# Fitting a nanobody to a helix and its neighboring strand

How can a binder cover greasy side chains while satisfying the charged and polar groups around them? That is the problem posed by this site on a DUF2007 domain-containing protein from Bacteroidota. A strand and a helical surface present valine, isoleucine and leucine alongside glutamate, lysine and arginine, which are costly to take out of water without a partner.

Target sequence: MDSNYVKIYTGNTIVVQLMKQRLEDVGINPVIKDETESGRLAGFGTSLPGQPEVYVHESELGKAVQIVETVRNEMEA

Starting nanobody: EVQLVESGGGLVQPGGSLRLSCTTSTSISSFKLMGWYRQAPGKQRELVASITSGGVTDYADSMKGRFTISRDNARNTVFLEMNNLTTEDTAVYYCNAYNVEPDSGIQSYWGQGTQVTVSS

The two are predicted to dock like this:
Amino acid sequence: MDSNYVKIYTGNTIVVQLMKQRLEDVGINPVIKDETESGRLAGFGTSLPGQPEVYVHESELGKAVQIVETVRNEMEA
Amino acid sequence: EVQLVESGGGLVQPGGSLRLSCTTSTSISSFKLMGWYRQAPGKQRELVASITSGGVTDYADSMKGRFTISRDNARNTVFLEMNNLTTEDTAVYYCNAYNVEPDSGIQSYWGQGTQVTVSS
């Protein structure tokens, strides 16, 4: 991964989608990496269950970490 | 074991200046983001300034032009220069750092805080 992008979260798909939405609400455009996939489509090949990853550009990191912490606190409450 | 130690707080008159320092027990180049938050009595903690490992800075709107964040990798220290202080800047200032952990993403670390009091 290019050093300009930083992974800020990984977890289940539901929380990742919430995280994505919260980031987009403040004008941040995260990159979602989800390695669940395509390899399973043709047959018995297996892939691990997805643990999507959320990345943001370094320039947006200050705002992004606050959102990540807020979402984490909501999920743990 | 990560420890953040703040210093440089104190009493200053309105219009004055202070320089806060935050020294880490580990290399600051390992943190993706470091910064300063503050909390005044009865208020929520708010971001003051942050700086990435690549040198990208961010400031709260009310601090722009008055506060400057910088880092010195050789001294494992991040600084906050505060100028033209007012009584509304009175708060406990906390140093904060974020690292990226493989299994969870962001891991945060906090100092114990240093008091800044602006009063005549």

Numbering is sequential along each chain rather than by an antibody scheme. At the start, the binder's CDR1 touches target Val6, Leu61, Gly62 and Val65, CDR2 lies by target Glu58, and CDR3 reaches from the strand to the helix.

All structures here are modeled, and every verdict on binding is predicted from them, not measured. Each candidate is made from, and compared with, the best design so far, called the parent sequence.

## 1. Lys32Tyr, Val100Lys, Gly105Glu

What happens when Lys32Tyr in CDR1 joins Val100Lys and Gly105Glu in CDR3? The candidate ranks worse. In the parent sequence, Lys32 rests on target Val6, Val100 meets target Lys7, and Gly105 grazes the strand. The candidate cannot be placed reliably, so repulsion between the new lysine and target Lys7 is only a guess.

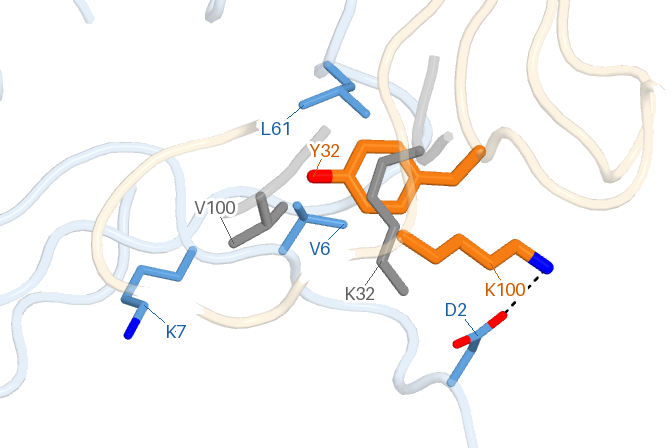
Lys32Tyr and Val100Lys near target Val6, Lys7 and Leu61, with old side chains gray, new ones orange and target residues blue. In every panel, a dashed line is a polar contact in that particular model; the text follows the consensus of the predictions, so the two can differ.

## 2. Tyr98Trp

Does a larger ring in CDR3, Tyr98Trp, make a difference? Predicted binding is essentially unchanged, and the parent sequence stays. Tyrosine lies against target Val65 and Glu69, whereas tryptophan keeps Val65 and trades Glu69 for Ile8, apparently an even exchange.

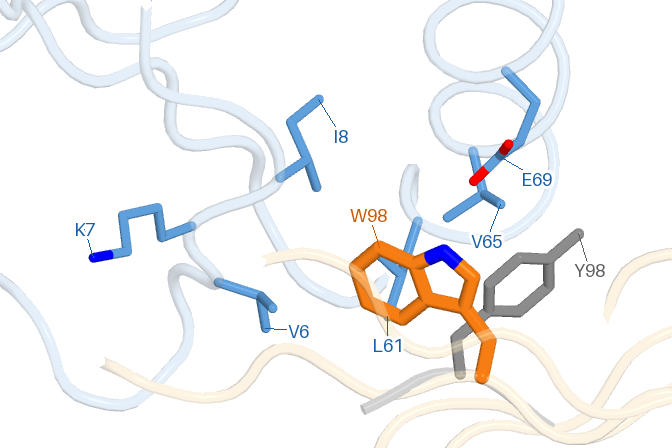
Tyr98Trp beside target Ile8, Val65 and Glu69.

## 3. Val100Phe

What about adding a ring to CDR3 with Val100Phe? It ranks about the same and is not kept. Valine touches target Lys7, while phenylalanine reaches the hydrophobic group of target Val6, Ile8, Leu61 and Val65. However, binder Ile106 loses its backbone hydrogen bond with target Ile8 and its contact with Val65, which may cancel the benefit.

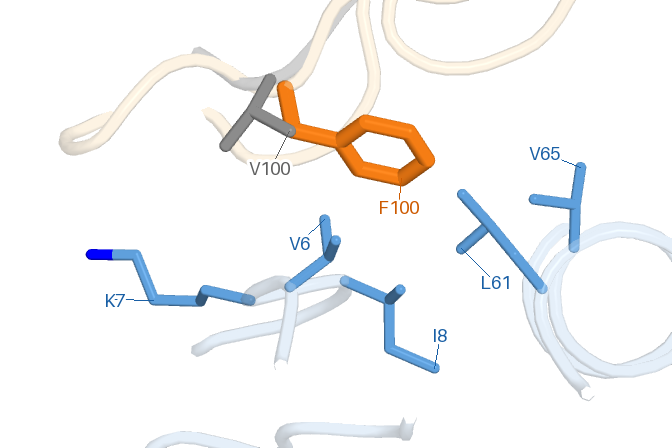
Val100Phe among target Val6, Lys7, Ile8, Leu61 and Val65.

## 4. Ser53Arg, Val100Phe, Ile106Val

How does Val100Phe fare alongside Ser53Arg in CDR2 and Ile106Val in CDR3? The combination is predicted to boost binding and becomes the parent sequence. Where serine only brushes target Glu58, arginine forms a salt bridge, although binder Thr52 and Gly54 lose their hydrogen bonds to that glutamate. Binder Phe100 again covers the hydrophobic group, and Val106 retains only side-by-side contact with target Ile8. Since Val100Phe alone is neutral, the gain seems to need at least one companion edit, but we cannot say which.

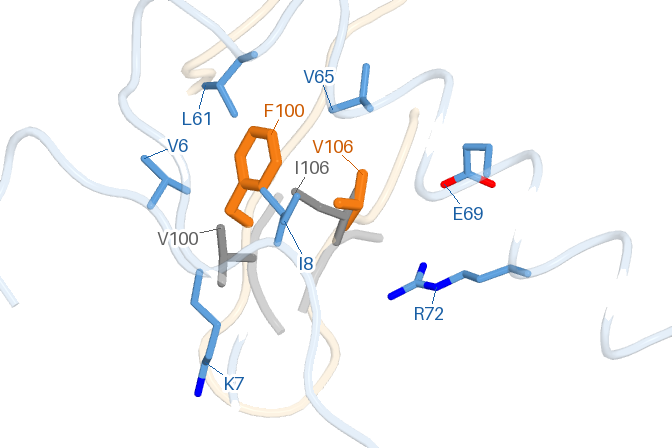
Ile106Val and Val100Phe with target Val6, Ile8, Leu61, Val65 and Arg72.

## 5. Thr52His, Val56Ser, Val106Met

Where do Thr52His and Val56Ser in CDR2, plus Val106Met in CDR3, take us? Predicted binding is about unchanged, so none is carried forward. Methionine extends beyond target Ile8 to Val65, Val68 and Glu69. Both CDR2 positions let go of target Ser59, and histidine hydrogen-bonds to target Glu58 while binder Arg53 loses its salt bridge. Gains and losses plausibly balance.

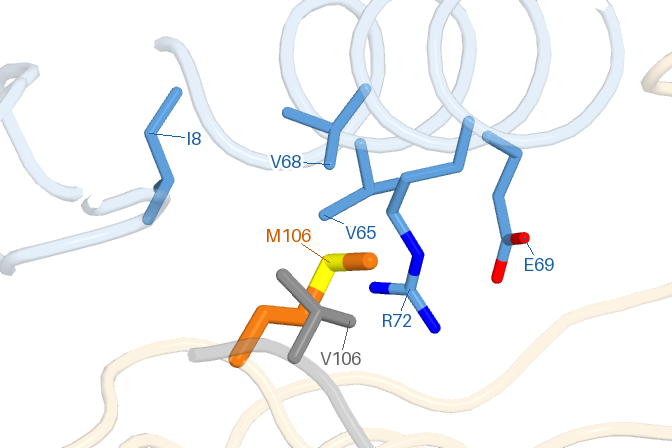
Val106Met beside target Ile8, Val65, Val68 and Glu69.

## 6. Arg53Gln, Phe100Tyr, Asp103Tyr

What would you expect from Arg53Gln in CDR2 with Phe100Tyr and Asp103Tyr in CDR3? Predicted binding is sharply reduced, and no trustworthy pose emerges. Glutamine lacks the charge that pairs with target Glu58, and binder Tyr100 could bring a hydroxyl into hydrophobic surroundings. Binder Asp103 has no stable contact to lose. The blame cannot be divided among them.

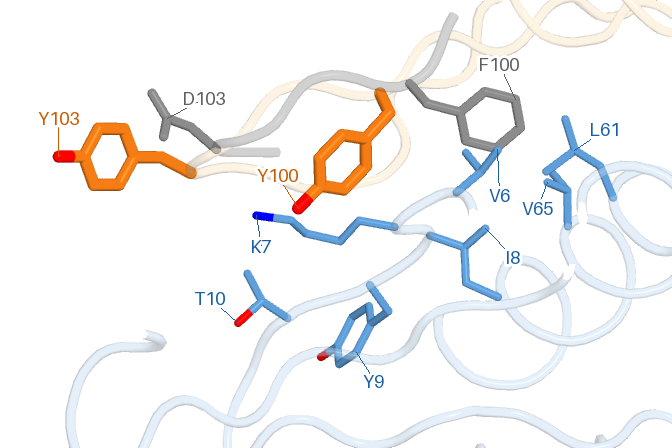
Phe100Tyr and Asp103Tyr near target Val6 through Thr10, Leu61 and Val65.

## 7. Lys32Val, Arg53Trp, Val106Asp

What comes of editing every loop, with Lys32Val, Arg53Trp and Val106Asp? This candidate ranks far worse, and its placement is uncertain. In the parent sequence, Lys32 touches target Val6 and Leu61, Arg53 pairs with target Glu58, and Val106 meets target Ile8. Removing a charge pair or putting a carboxylate beside isoleucine could each be costly.

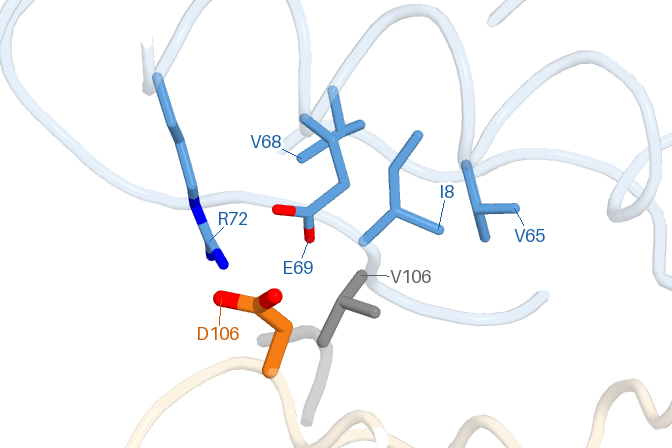
Val106Asp, with the candidate laid onto the parent sequence's pose, near target Ile8, Val65, Val68 and Glu69.

## 8. Tyr98Phe

How much can one hydroxyl in CDR3 matter, as in Tyr98Phe? Predicted binding is greatly improved, and this becomes the parent sequence. Tyrosine touches only target Val65, but phenylalanine nestles among Ile8, Leu61, Val65 and Val68. A likely reading is that a compact, wholly nonpolar ring fits between strand and helix without burying a polar group.

The pose also shifts. Binder Lys32 now hydrogen-bonds to the backbone of target Lys7, and binder Tyr37 moves its hydrogen bond from target Gln66 to the backbone of Gly62. In this pose, binder Phe100 lies along the strand, and Val106 meets target Tyr9, Val68 and Arg72.

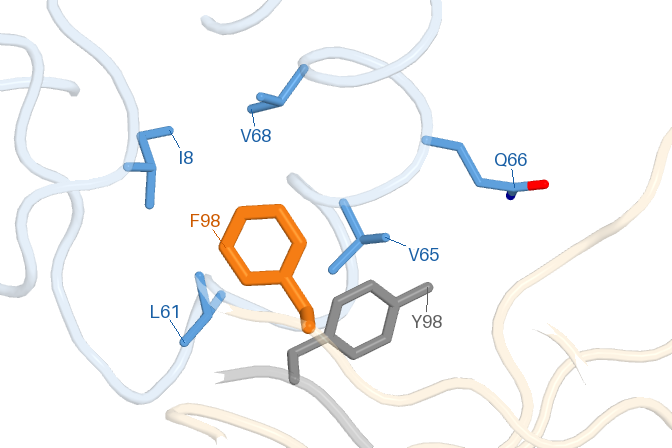
Tyr98Phe among target Ile8, Leu61, Val65, Gln66 and Val68.

## 9. Phe98Trp, Val106Pro, Ser108Thr

How does CDR3 take Phe98Trp, Val106Pro and Ser108Thr? Together they are predicted to diminish binding severely. Tryptophan stays on the hydrophobic patch, exchanging target Val68 for Val6. Proline gives up valine's packing and its backbone hydrogen bond to target Arg72, while threonine loses serine's hydrogen bond to target Glu69. The bonds from binder Lys32 and Tyr37 to the target backbone also vanish, suggesting a widely disturbed fit.

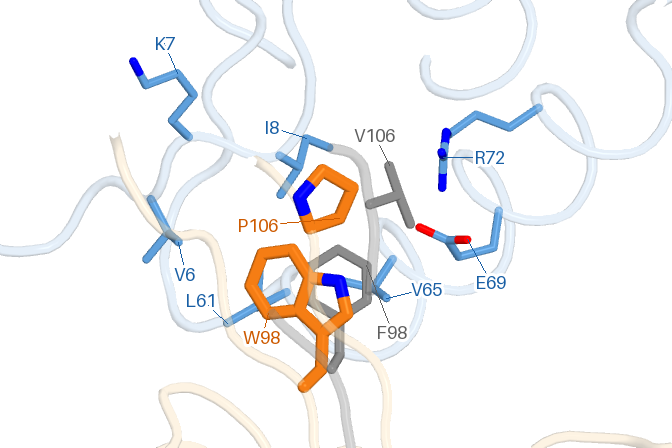
Phe98Trp and Val106Pro with target Val6, Ile8, Val65, Glu69 and Arg72.

## 10. Thr52Arg, Phe100Val, Ser108Asn

What follows from Thr52Arg in CDR2 with Phe100Val and Ser108Asn in CDR3? Predicted binding is reduced. Arginine adds a salt bridge to target Glu58, and asparagine preserves a hydrogen bond to target Glu69. Valine, though, touches only target Lys7, where phenylalanine spans Lys7 through Thr10. That lost coverage may outweigh the new charge pair, although no edit is isolated here.

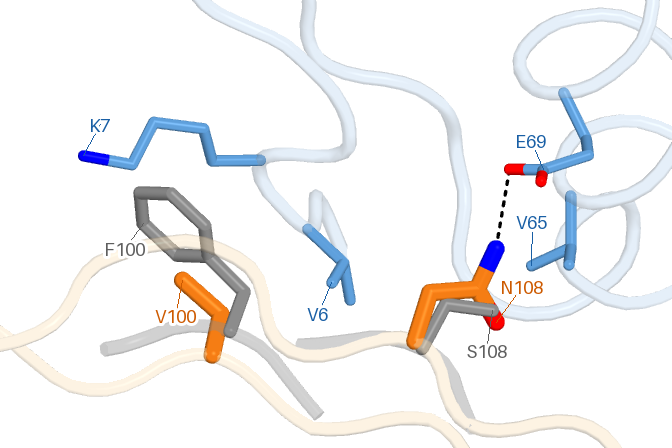
Phe100Val and Ser108Asn, with the old binder laid onto the new pose, near target Val6, Lys7, Val65 and Glu69.

## 11. Ser30Asn

Does Ser30Asn, a polar swap in CDR1, register? It does: the candidate ranks worse. Neither residue makes lasting contact with the target, so the contacts do not explain this result.

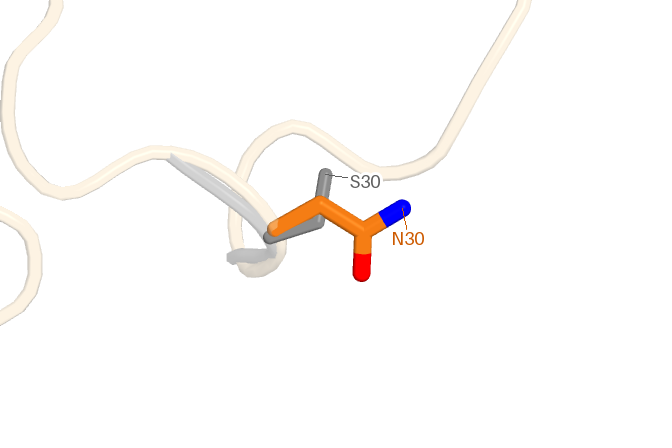
Ser30Asn, with no target residue close enough to draw.

## 12. Asp58Thr, Phe98Trp, Val106Trp

What if Asp58Thr in CDR2 accompanies Phe98Trp and Val106Trp in CDR3? The edits are predicted to diminish binding. Threonine still touches target Lys63 but cannot reproduce aspartate's salt bridge. Binder Trp98 again swaps target Val68 for Val6, and Trp106 spreads along the helix without valine's backbone bond to target Arg72. As with the previous Phe98Trp candidate, binder Lys32 and Tyr37 lose their bonds to the target backbone, hinting that the larger ring unsettles this pose.

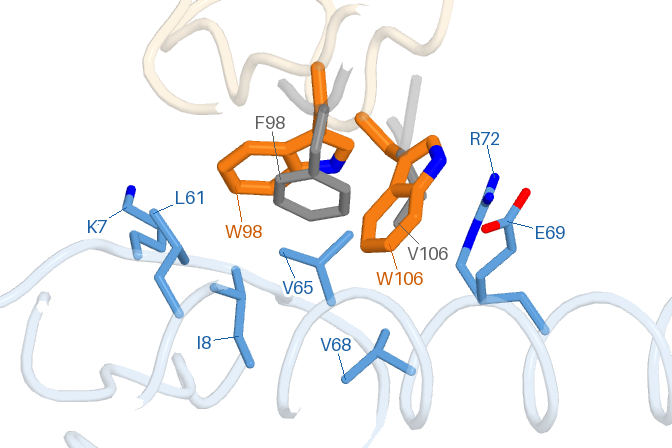
Phe98Trp and Val106Trp beside target Ile8, Leu61, Val65, Val68 and Arg72.

## 13. Met34Leu

Where does Met34Leu in CDR1 land? It ranks roughly level with the parent sequence, which is retained. Neither side chain steadily engages the target. Binder Thr52 gains a hydrogen bond to target Glu58, with no evident benefit.

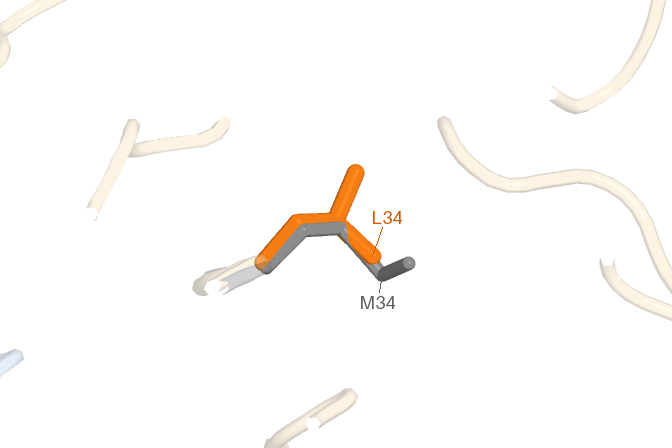
Met34Leu, with no target residue within drawing range.

## 14. Lys32Gly, Phe100Trp, Ser108Asn

How do Lys32Gly in CDR1 and Phe100Trp and Ser108Asn in CDR3 add up? Predicted binding is greatly reduced, with no dependable pose to inspect. Glycine removes the side chain that meets target Val6 and the Lys7 backbone. The other edits enlarge residues lying against the target strand and Glu69. Any of these could contribute.

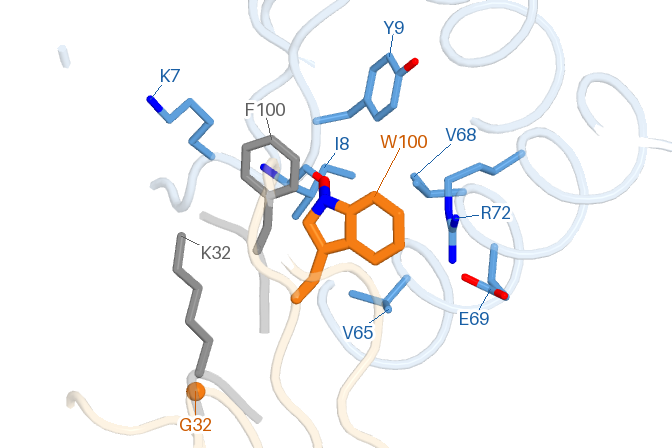
Phe100Trp and Lys32Gly with target Lys7, Ile8, Tyr9 and Val65.

## 15. Ser108Met

What does a longer, nonpolar side chain do late in CDR3, with Ser108Met? The candidate ranks far worse. Methionine touches target Val65, Val68 and Glu69 but forfeits serine's hydrogen bond to Glu69. Binder Lys32 and Arg45 also lose hydrogen bonds, and Phe98 loses target Val68. A small polar residue appears to suit this spot better than added hydrophobic bulk.

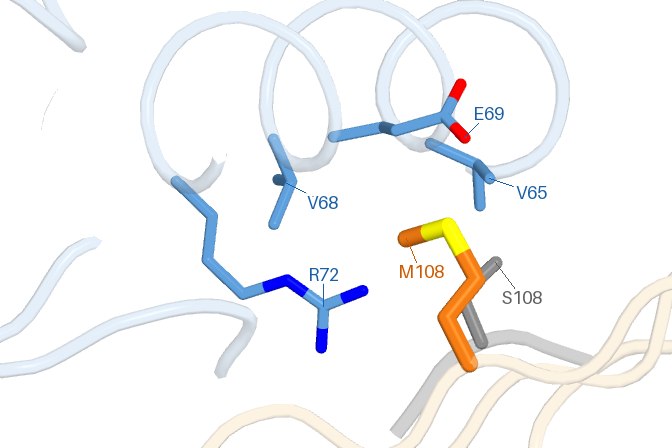
Ser108Met beside target Val65, Val68, Glu69 and Arg72.

## 16. Asp58Tyr

And what of exchanging an acid for a ring in CDR2, with Asp58Tyr? This edit is predicted to diminish binding steeply. Binder Asp58 forms a salt bridge with target Lys63, which neutral tyrosine cannot replace. The candidate has no reliable pose, so the cause could be lost charge, added bulk or both.

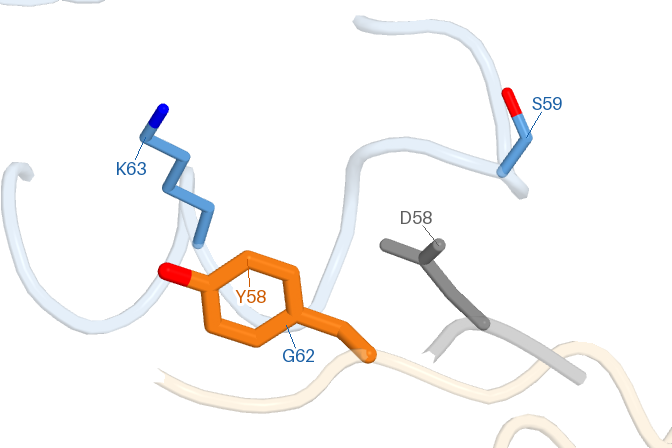
Asp58Tyr near target Ser59, Gly62 and Lys63.

## What this target asks of a binder

The best design is candidate 8, carrying Ser53Arg, Tyr98Phe, Val100Phe and Ile106Val. It ranks far better than the start, and its interface is predicted with moderate confidence.

Final sequence: EVQLVESGGGLVQPGGSLRLSCTTSTSISSFKLMGWYRQAPGKQRELVASITRGGVTDYADSMKGRFTISRDNARNTVFLEMNNLTTEDTAVYYCNAFNFEPDSGVQSYWGQGTQVTVSS

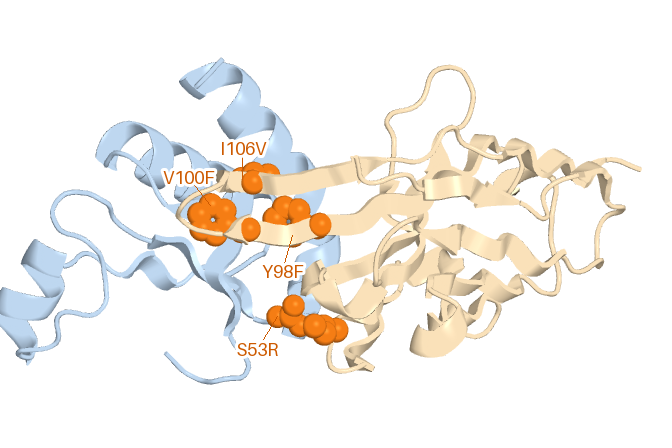
The final complex, with the target pale blue, the binder pale orange and side chains that differ from the start as orange spheres.

At the center, the predictions favor phenylalanine at binder position 98, against target Ile8, Leu61, Val65 and Val68. They also favor Phe100 along the strand and Val106 near target Arg72, though that evidence comes from combined edits. Binder Arg53 arrives with those two but holds no steady contact in the final pose, so its role is uncertain.

Around the center, the predictions favor matched polar partners: an acid at binder position 58 for target Lys63, a small hydrogen-bond donor at 108 for target Glu69 and, less directly supported, lysine at 32 for the target Lys7 backbone. The binder's unedited Leu33 and framework residues Tyr37, Arg45, Leu47 and Trp110 line the helix.

The predictions disfavor tyrosine at binder position 58, methionine at 108, a ring hydroxyl at 98 and, more tentatively, tryptophan there. Above all, they argue against adding bulk at the expense of the surrounding hydrogen bonds and salt bridge.